The target is a bacterial beta-hydroxyacyl-ACP dehydratase.

Target sequence: MDNDIRNEFEKGTAKPYNILPHSFPFVMLDKVLDVEKGRRGKGEKLVTCDDYPGRGDMFPQVLLLEASAQLSGIVSGREEGGYLAGMKNIHFEKNVMPGDVVEFESVMQGVFGGMYIFRVSARVGNETVMKGDIYLALA

Starting minibinder sequence: MSERERRYRRKIRSFLRRQMEIQRRKEEGDPDADEEMLELLLEVRKFILSYGAEDDPELAEALEKYDPRRI

Co-folded model of the target and the binder:
């Protein structure tokens, strides 16, 4: 069963909230693409006014980090979920607006005692909107 | 615009100001900036979930056990 759900996400055919510890309203990814477990993966989010309480002209940019953390959890291949343990070198380069399609990438850098380290980025078109490193701890 | 929505917008503006200040301090070499960004994210997560739960008793009950660091 879990493998079937993973295969659907690896093919980009199912919403990711079925394999994440969070459910609506906090699932931030519309698609998960090109996932190589333990190595890298991509995700995609269309920003709309309905994705969070509020208006798109005030999208809280830290939610790009939330989406990246969710993607990193999927890339880790750990089905039990985990905890957001830390962040390093976080930079937001540009705002995002309703109508933007944000492409996320997470590249696993290593594992150190159950601490999983990912280099993450988010782009709209060819422009980087966020980048940094995310640390997940698996319980 | 409702009072609930005014409260949301005010809080989101506060989060954005804090994010910009944290980024400025990161550029100036503050060693605590990355940890503060994580704390801000956790506050935003909790706020969004709590905002959505105001009219949803099942979500509100679930949030009593919510660990804001959980992914």
């Amino acid at each position: 069963m879990d493998n079937d759900i993973r295969n659907e996400f690896e093919k980009g055919t199912a919403k990711p909230y079925n394999i994440l510890p969070h459910s609506f309203p906090f699932v931030m990814l519309d698609k998960v693409l090109d996932v190589e477990k333990g190595r890298r993966g991509k995700g995609e989010k269309l920003v709309t006014c309905d994705d969070y309480p509020g208006r798109g002209d005030m999208f809280p940019q830290v939610l790009l980090l939330e989406a990246s953390a969710q993607l990193s959890g999927i890339v880790s291949g750990r089905e039990e979920g985990g905890y957001l343990a830390g962040m390093k070198n976080i930079h937001f380069e540009k705002n995002v607006m309703p109508g933007d399609v944000v492409e996320f990438e997470s590249v696993m850098q290593g594992v150190f005692g159950g601490m999983y380290i990912f280099r993450v980025s988010a782009r709209v078109g060819n422009e980087t909107v966020m980048k940094g490193d995310i640390y997940l701890a698996l319980a | 615009m409702s009072e609930r929505e005014r409260r949301y917008r005010r809080k989101i503006r506060s989060f954005l100001r804090r994010q910009m200040e944290i980024q400025r301090r990161k550029e100036e070499g503050d060693p605590d900036a990355d940890e503060e960004m994580l704390e801000l994210l956790l506050e935003v997560r909790k706020f969004i979930l709590s905002y959505g739960a105001e009219d949803d008793p099942e979500l509100a009950e679930a949030l009593e056990k919510y660990d804001p660091r959980r992914i």

All structures and binding outcomes here are computed predictions, and none has been measured.

## Trial 1: R45Y

Problem: Does R45Y, in the binder's second helix, push affinity up or down?

Solution: Neither, by prediction. Binder Arg45 forms a salt bridge with target Glu66 and rests against target Phe26. Tyrosine gives up both interactions but lies against the target's Glu66 and Leu63, so ring packing may offset the lost charge pairing. The starting design remains the current lead.

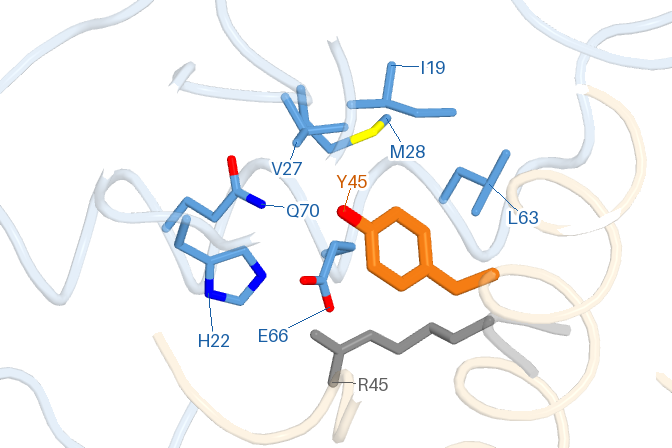
R45Y near target Leu63 and Glu66, with the old side chain gray, the new one orange and target residues blue. Throughout, dashed lines are the polar contacts of just the one model drawn; the text follows the consensus of the predictions, so the two can differ.

## Trial 2: Y66F

Problem: Is Y66F, in the loop at the binder's C-terminal end, likely to make it stickier?

Solution: No, predicted binding is about the same. Binder Tyr66 only grazes target His22, while phenylalanine, lacking the hydroxyl, settles against target Pro25. This nonpolar contact brings no clear benefit, and the mutation is set aside.

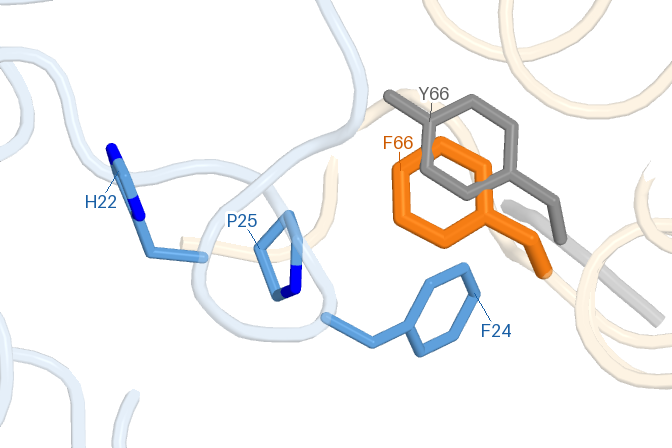
Y66F with target His22, Phe24 and Pro25.

## Trial 3: Q23N

Problem: What happens to binding if we go with Q23N, in the binder's first helix?

Solution: It is predicted to improve. Binder Gln23 leans on target Phe92, whereas asparagine, one carbon shorter, hydrogen-bonds to target Gln61. Binder Asp34 also gains a hydrogen bond to the backbone of target Ile90, although binder Ile12 and Arg13 lose contact with target Met58. A polar partner for the amide plausibly helps. The Q23N design becomes the current lead.

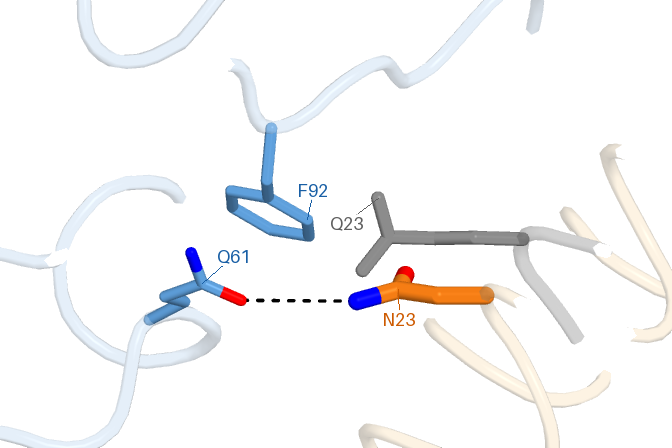
Q23N with target Gln61 and Phe92.

## Trial 4: I12M

Problem: Which way would you expect I12M, earlier in the same helix, to move affinity?

Solution: Up, the prediction says. At binder position 12, isoleucine and methionine both sit against target Tyr52, so the contacts do not explain the gain. An unbranched, flexible chain may simply fit more comfortably. I12M joins Q23N in the current lead.

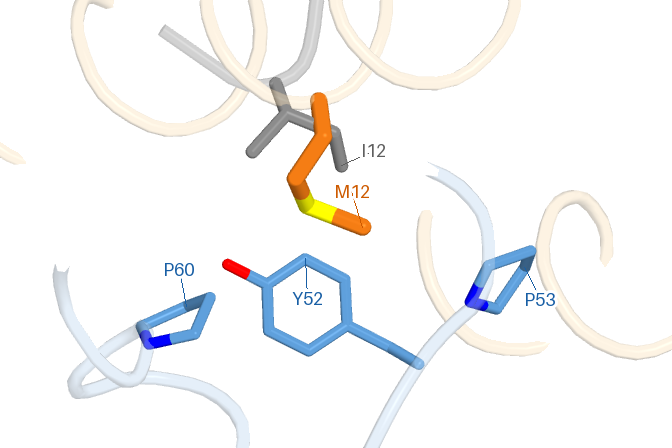
I12M with target Tyr52, Pro53 and Pro60.

## Trial 5: R70K

Problem: Will R70K, in the binder's C-terminal tail, make it hold the target more tightly?

Solution: No, modelled binding hardly moves. Binder Arg70 lies along target Tyr83 and hydrogen-bonds to it. Lysine, also long and positive, keeps the packing and bonds to the backbone of target Glu80 instead. The exchange looks even, and Arg70 stays.

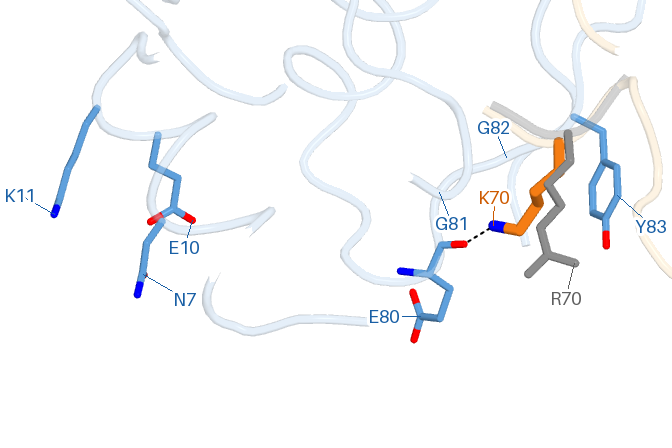
R70K with target Glu80, Gly81, Gly82 and Tyr83.

## Trial 6: R70N

Problem: And what becomes of binding with R70N at that same position?

Solution: It is predicted to weaken. Where binder Arg70 both packs and hydrogen-bonds with target Tyr83, asparagine only brushes the target's Gly82 and Tyr83. It is probably too short to cover the aromatic ring. The current lead keeps arginine.

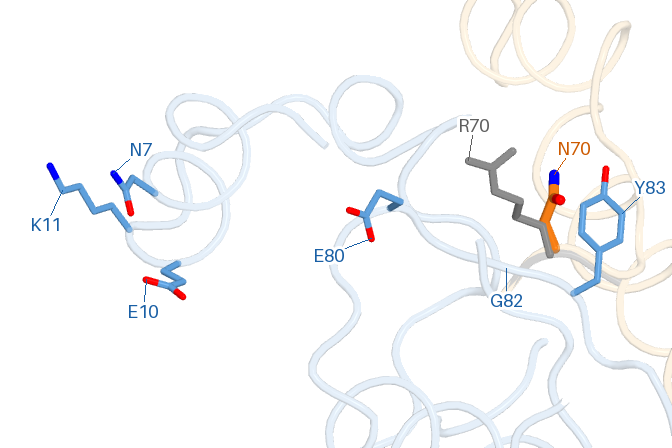
R70N with target Glu80, Gly82 and Tyr83.

## Trial 7: L42M

Problem: Would you say L42M, in the binder's second helix, raises or lowers affinity?

Solution: Neither, as computed. Binder Leu42 scarcely reaches target Leu84, and the longer methionine makes fuller contact. Binder Leu38 and Ile71 already meet that residue, which may leave little to gain. The mutation is not kept.

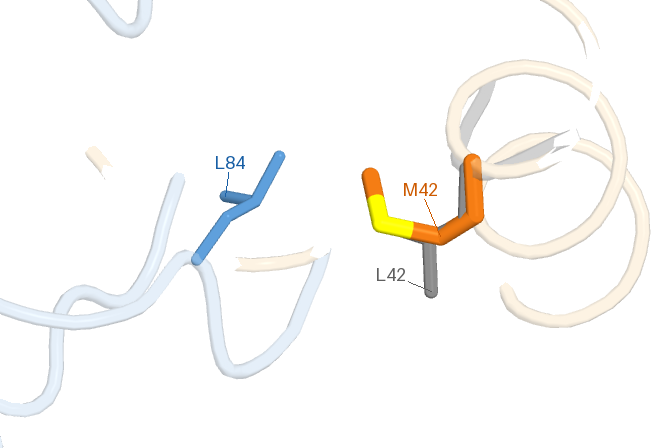
L42M beside target Leu84.

## Trial 8: L59M

Problem: Is L59M, in the third helix, likely to give a stickier binder?

Solution: No, binding is expected to stay much as it is. Binder Leu59 skims target Phe9, and methionine finds no lasting contact. There seems to be little at stake here, and the current lead is unchanged.

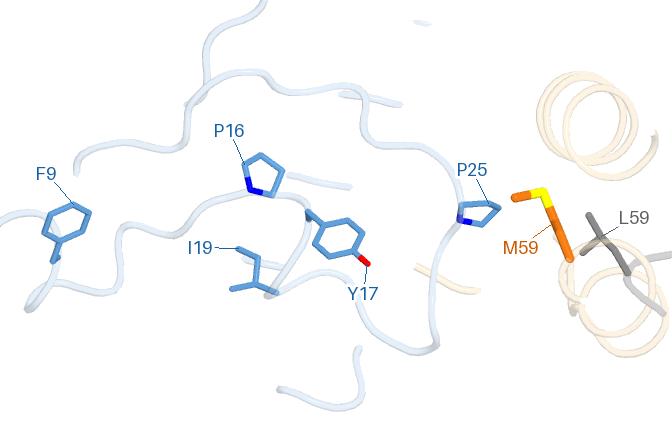
L59M with target Phe9, Pro16 and Tyr17.

## Trial 9: R70Y

Problem: What happens to binding if R70Y puts a ring in the binder's tail?

Solution: Very little, according to the prediction. Tyrosine loses the hydrogen bond from binder Arg70 to target Tyr83, but it nestles against the target's Tyr83 and Gly81 and bonds to the backbone of target Glu80. Taken with lysine and asparagine, this suggests that reach matters more than charge here. Arg70 is retained.

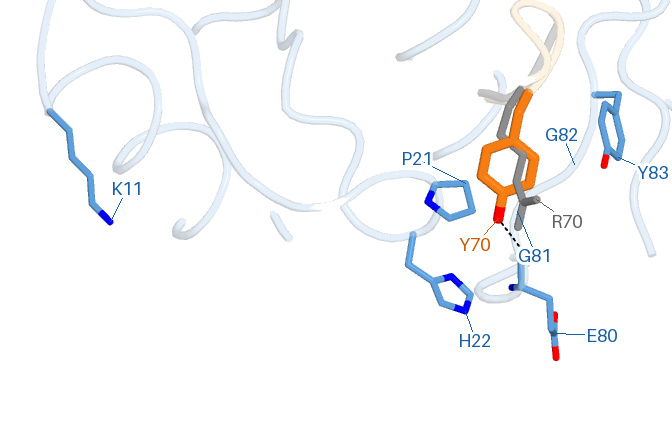
R70Y with target Glu80, Gly81 and Tyr83.

## Trial 10: M37R

Problem: Does M37R, in the binder's second helix, send affinity up or down?

Solution: Predicted affinity goes down. Binder Met37 sits among the target's Val62, Leu65 and Phe92. Arginine leaves Val62 and reaches target Met87 and Ile90, so it remains well surrounded. Those neighbours are all nonpolar, however, and placing a charge among them without a partner is probably costly. Met37 stays.

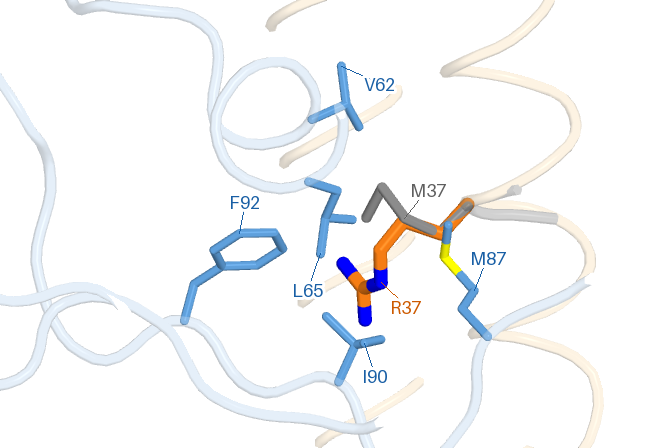
M37R with target Val62, Leu65, Met87, Ile90 and Phe92.

## Trial 11: L38I

Problem: Should L38I, one residue further along, make the binder stickier?

Solution: No, it is predicted to be far less sticky. Binder Leu38 fits against the target's Leu84, Gly86 and Met87, and isoleucine loses Leu84. The hydrogen bonds from binder Asn23 to target Gln61 and from binder Asp34 to the backbone of target Ile90 also disappear, though binder Arg9 gains a salt bridge with target Asp57. Isoleucine branches closer to the backbone, which may shift how the helix seats on the target's strands. The current lead keeps leucine.

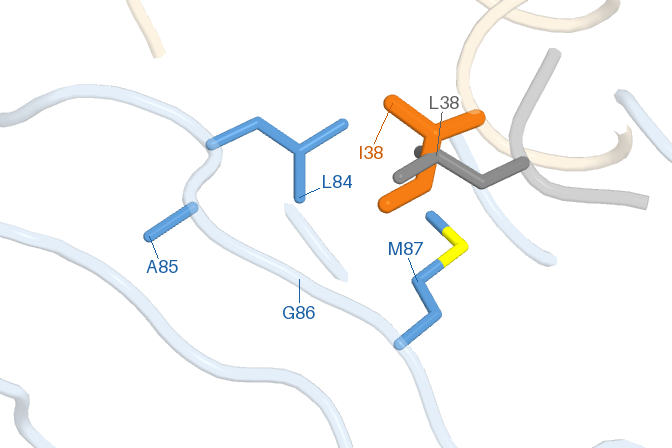
L38I with target Leu84, Ala85, Gly86 and Met87.

## Trial 12: I48R

Problem: How does binding respond to I48R, late in the binder's second helix?

Solution: Computed binding improves. Binder Ile48 touches the target's Phe26, Tyr52, Pro53 and Leu63. Arginine keeps only Leu63 of these, but hydrogen-bonds to the backbone of target Pro25. Elsewhere, binder Arg9 bonds to the backbone of target Pro53, and binder Ile71 meets target Leu136. Unlike at position 37, arginine finds a polar partner, which may explain the difference. I48R enters the current lead.

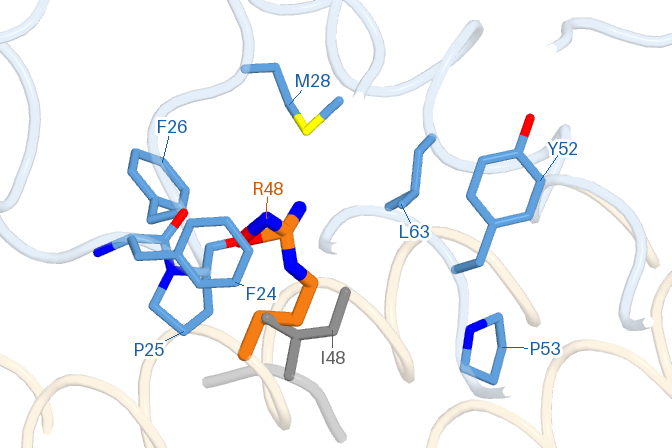
I48R with target Pro25, Phe26, Tyr52, Pro53 and Leu63.

## Trial 13: L41V

Problem: In your view, does L41V, midway along that helix, lift affinity or lower it?

Solution: The prediction shows no clear shift. Binder Leu41 contacts the target's Val62, Leu65 and Glu66, and valine trades Glu66 for target Met87. Binder Val44 also replaces binder Met37 against target Val62, so the neighbours appear to accommodate a smaller nonpolar residue. Leu41 is kept.

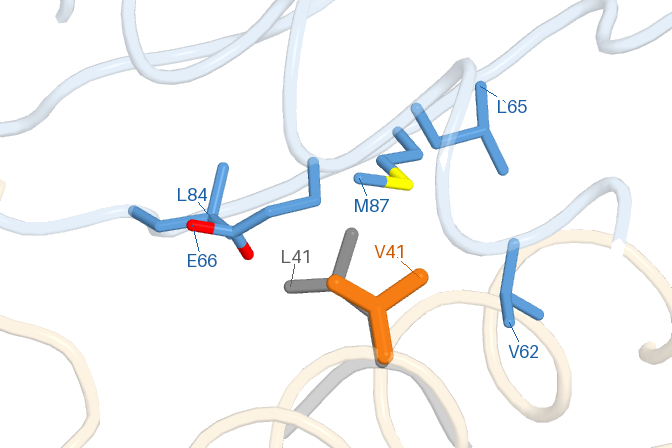
L41V with target Val62, Leu65, Glu66 and Met87.

## Trial 14: M12F

Problem: Is M12F, in the first helix, likely to tighten the binder's grip?

Solution: No, the modelled grip loosens. In the current lead, binder Met12 rests on target Pro53 and Pro60, as does phenylalanine. Nearby, though, binder Leu16 and Met20 both lose target Met58. The rigid ring may displace its neighbours, consistent with flexible methionine also outdoing isoleucine. Met12 stays.

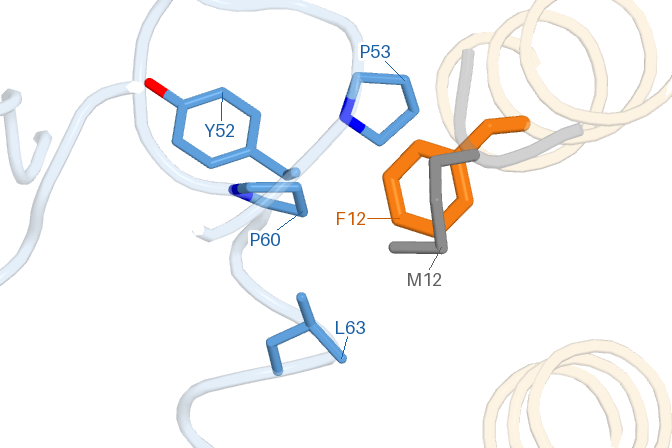
M12F with target Tyr52, Pro53, Pro60 and Leu63.

## Trial 15: L16E

Problem: What happens to binding with L16E, a helical turn further on?

Solution: It gets weaker in the prediction. Binder Leu16 lies against target Asp57 and Met58, while glutamate makes only glancing contact with Met58. Lost nonpolar packing is a likely cause, perhaps compounded by a negative charge near Asp57. The mutation is dropped.

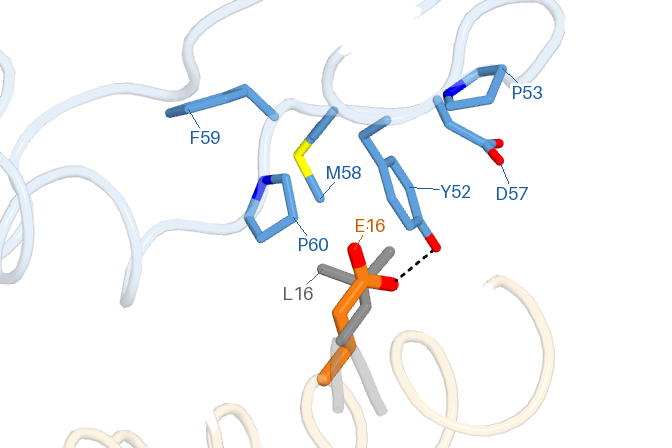
L16E with target Asp57, Met58 and Pro60.

## Trial 16: L59H

Problem: Does affinity rise or fall with L59H, in the binder's third helix?

Solution: It is predicted to hold roughly level. Binder Leu59 now grazes target Pro21 and His22, and histidine just as lightly meets target Leu20. As with methionine, the position seems too peripheral to matter much. The current lead stands.

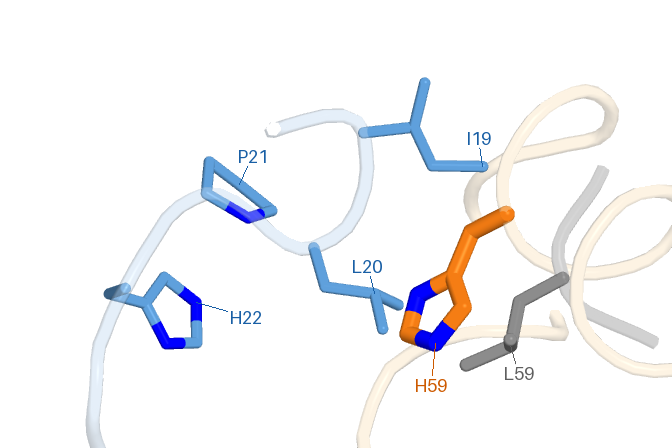
L59H with target Leu20, Pro21 and His22.

## Trial 17: S2T

Problem: Would S2T, near the N-terminus, make the binder any stickier?

Solution: No, computed binding is essentially unchanged. Neither serine nor threonine at binder position 2 stays in contact with the target, so the added methyl group presumably has nothing to engage. Ser2 remains.

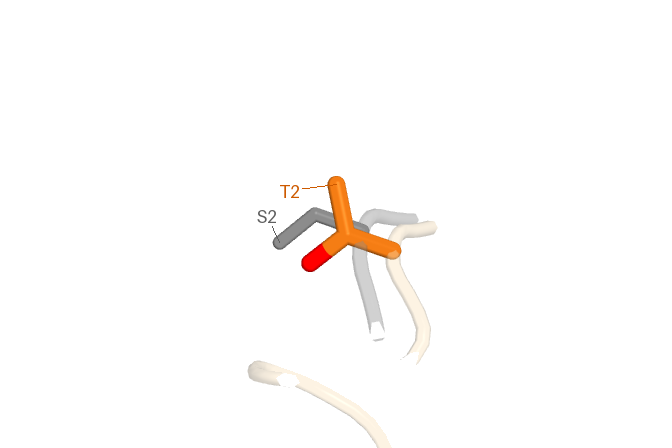
S2T, with no target residue close enough to be drawn.

## What this target wants from a binder

The best design carries I12M, Q23N and I48R. It is predicted to bind far better than the starting design, and its interface is modelled with confidence.

Final sequence: MSERERRYRRKMRSFLRRQMEINRRKEEGDPDADEEMLELLLEVRKFRLSYGAEDDPELAEALEKYDPRRI

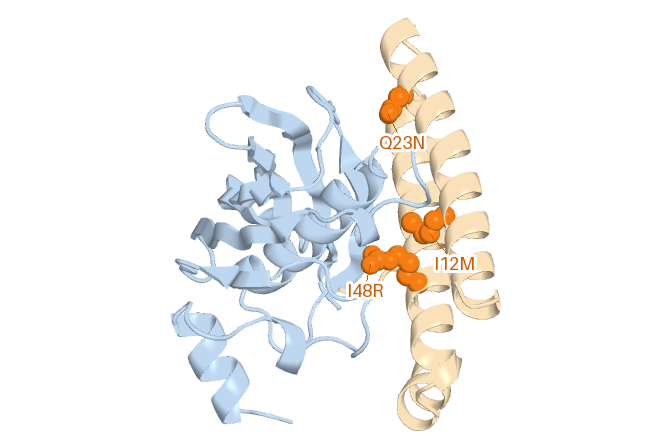
The final complex, with the target pale blue, the binder pale orange and the side chains changed by I12M, Q23N and I48R as orange spheres.

At the centre, the predictions favor nonpolar side chains on the binder's second helix, where Met37, Leu38 and Leu41 cover the target's Val62, Leu65, Leu84, Met87 and Phe92. Binder position 38 appears especially sensitive to shape, while position 41 tolerates valine. On the first helix, they favor flexible methionine at position 12, against target Pro53 and Pro60, and leucine at position 16, against target Met58.

Around this patch, they favor polar side chains that reach a partner: binder Asn23 with target Gln61, and binder Arg48 with the backbone of target Pro25. Binder position 45 accepts either arginine or tyrosine beside target Glu66. Position 70 does best with enough length to lie along target Tyr83, as arginine, lysine and tyrosine all do. Binder Asp34, Arg69 and Ile71 hydrogen-bond to the target's backbone, though no trial tests them directly.

The predictions argue against an unpaired charge at binder position 37, an acid at 16, branching next to the backbone at 38, a rigid ring at 12 and a short side chain at 70. They show little to gain from the mutations tried at the peripheral positions 2, 42, 59 and 66.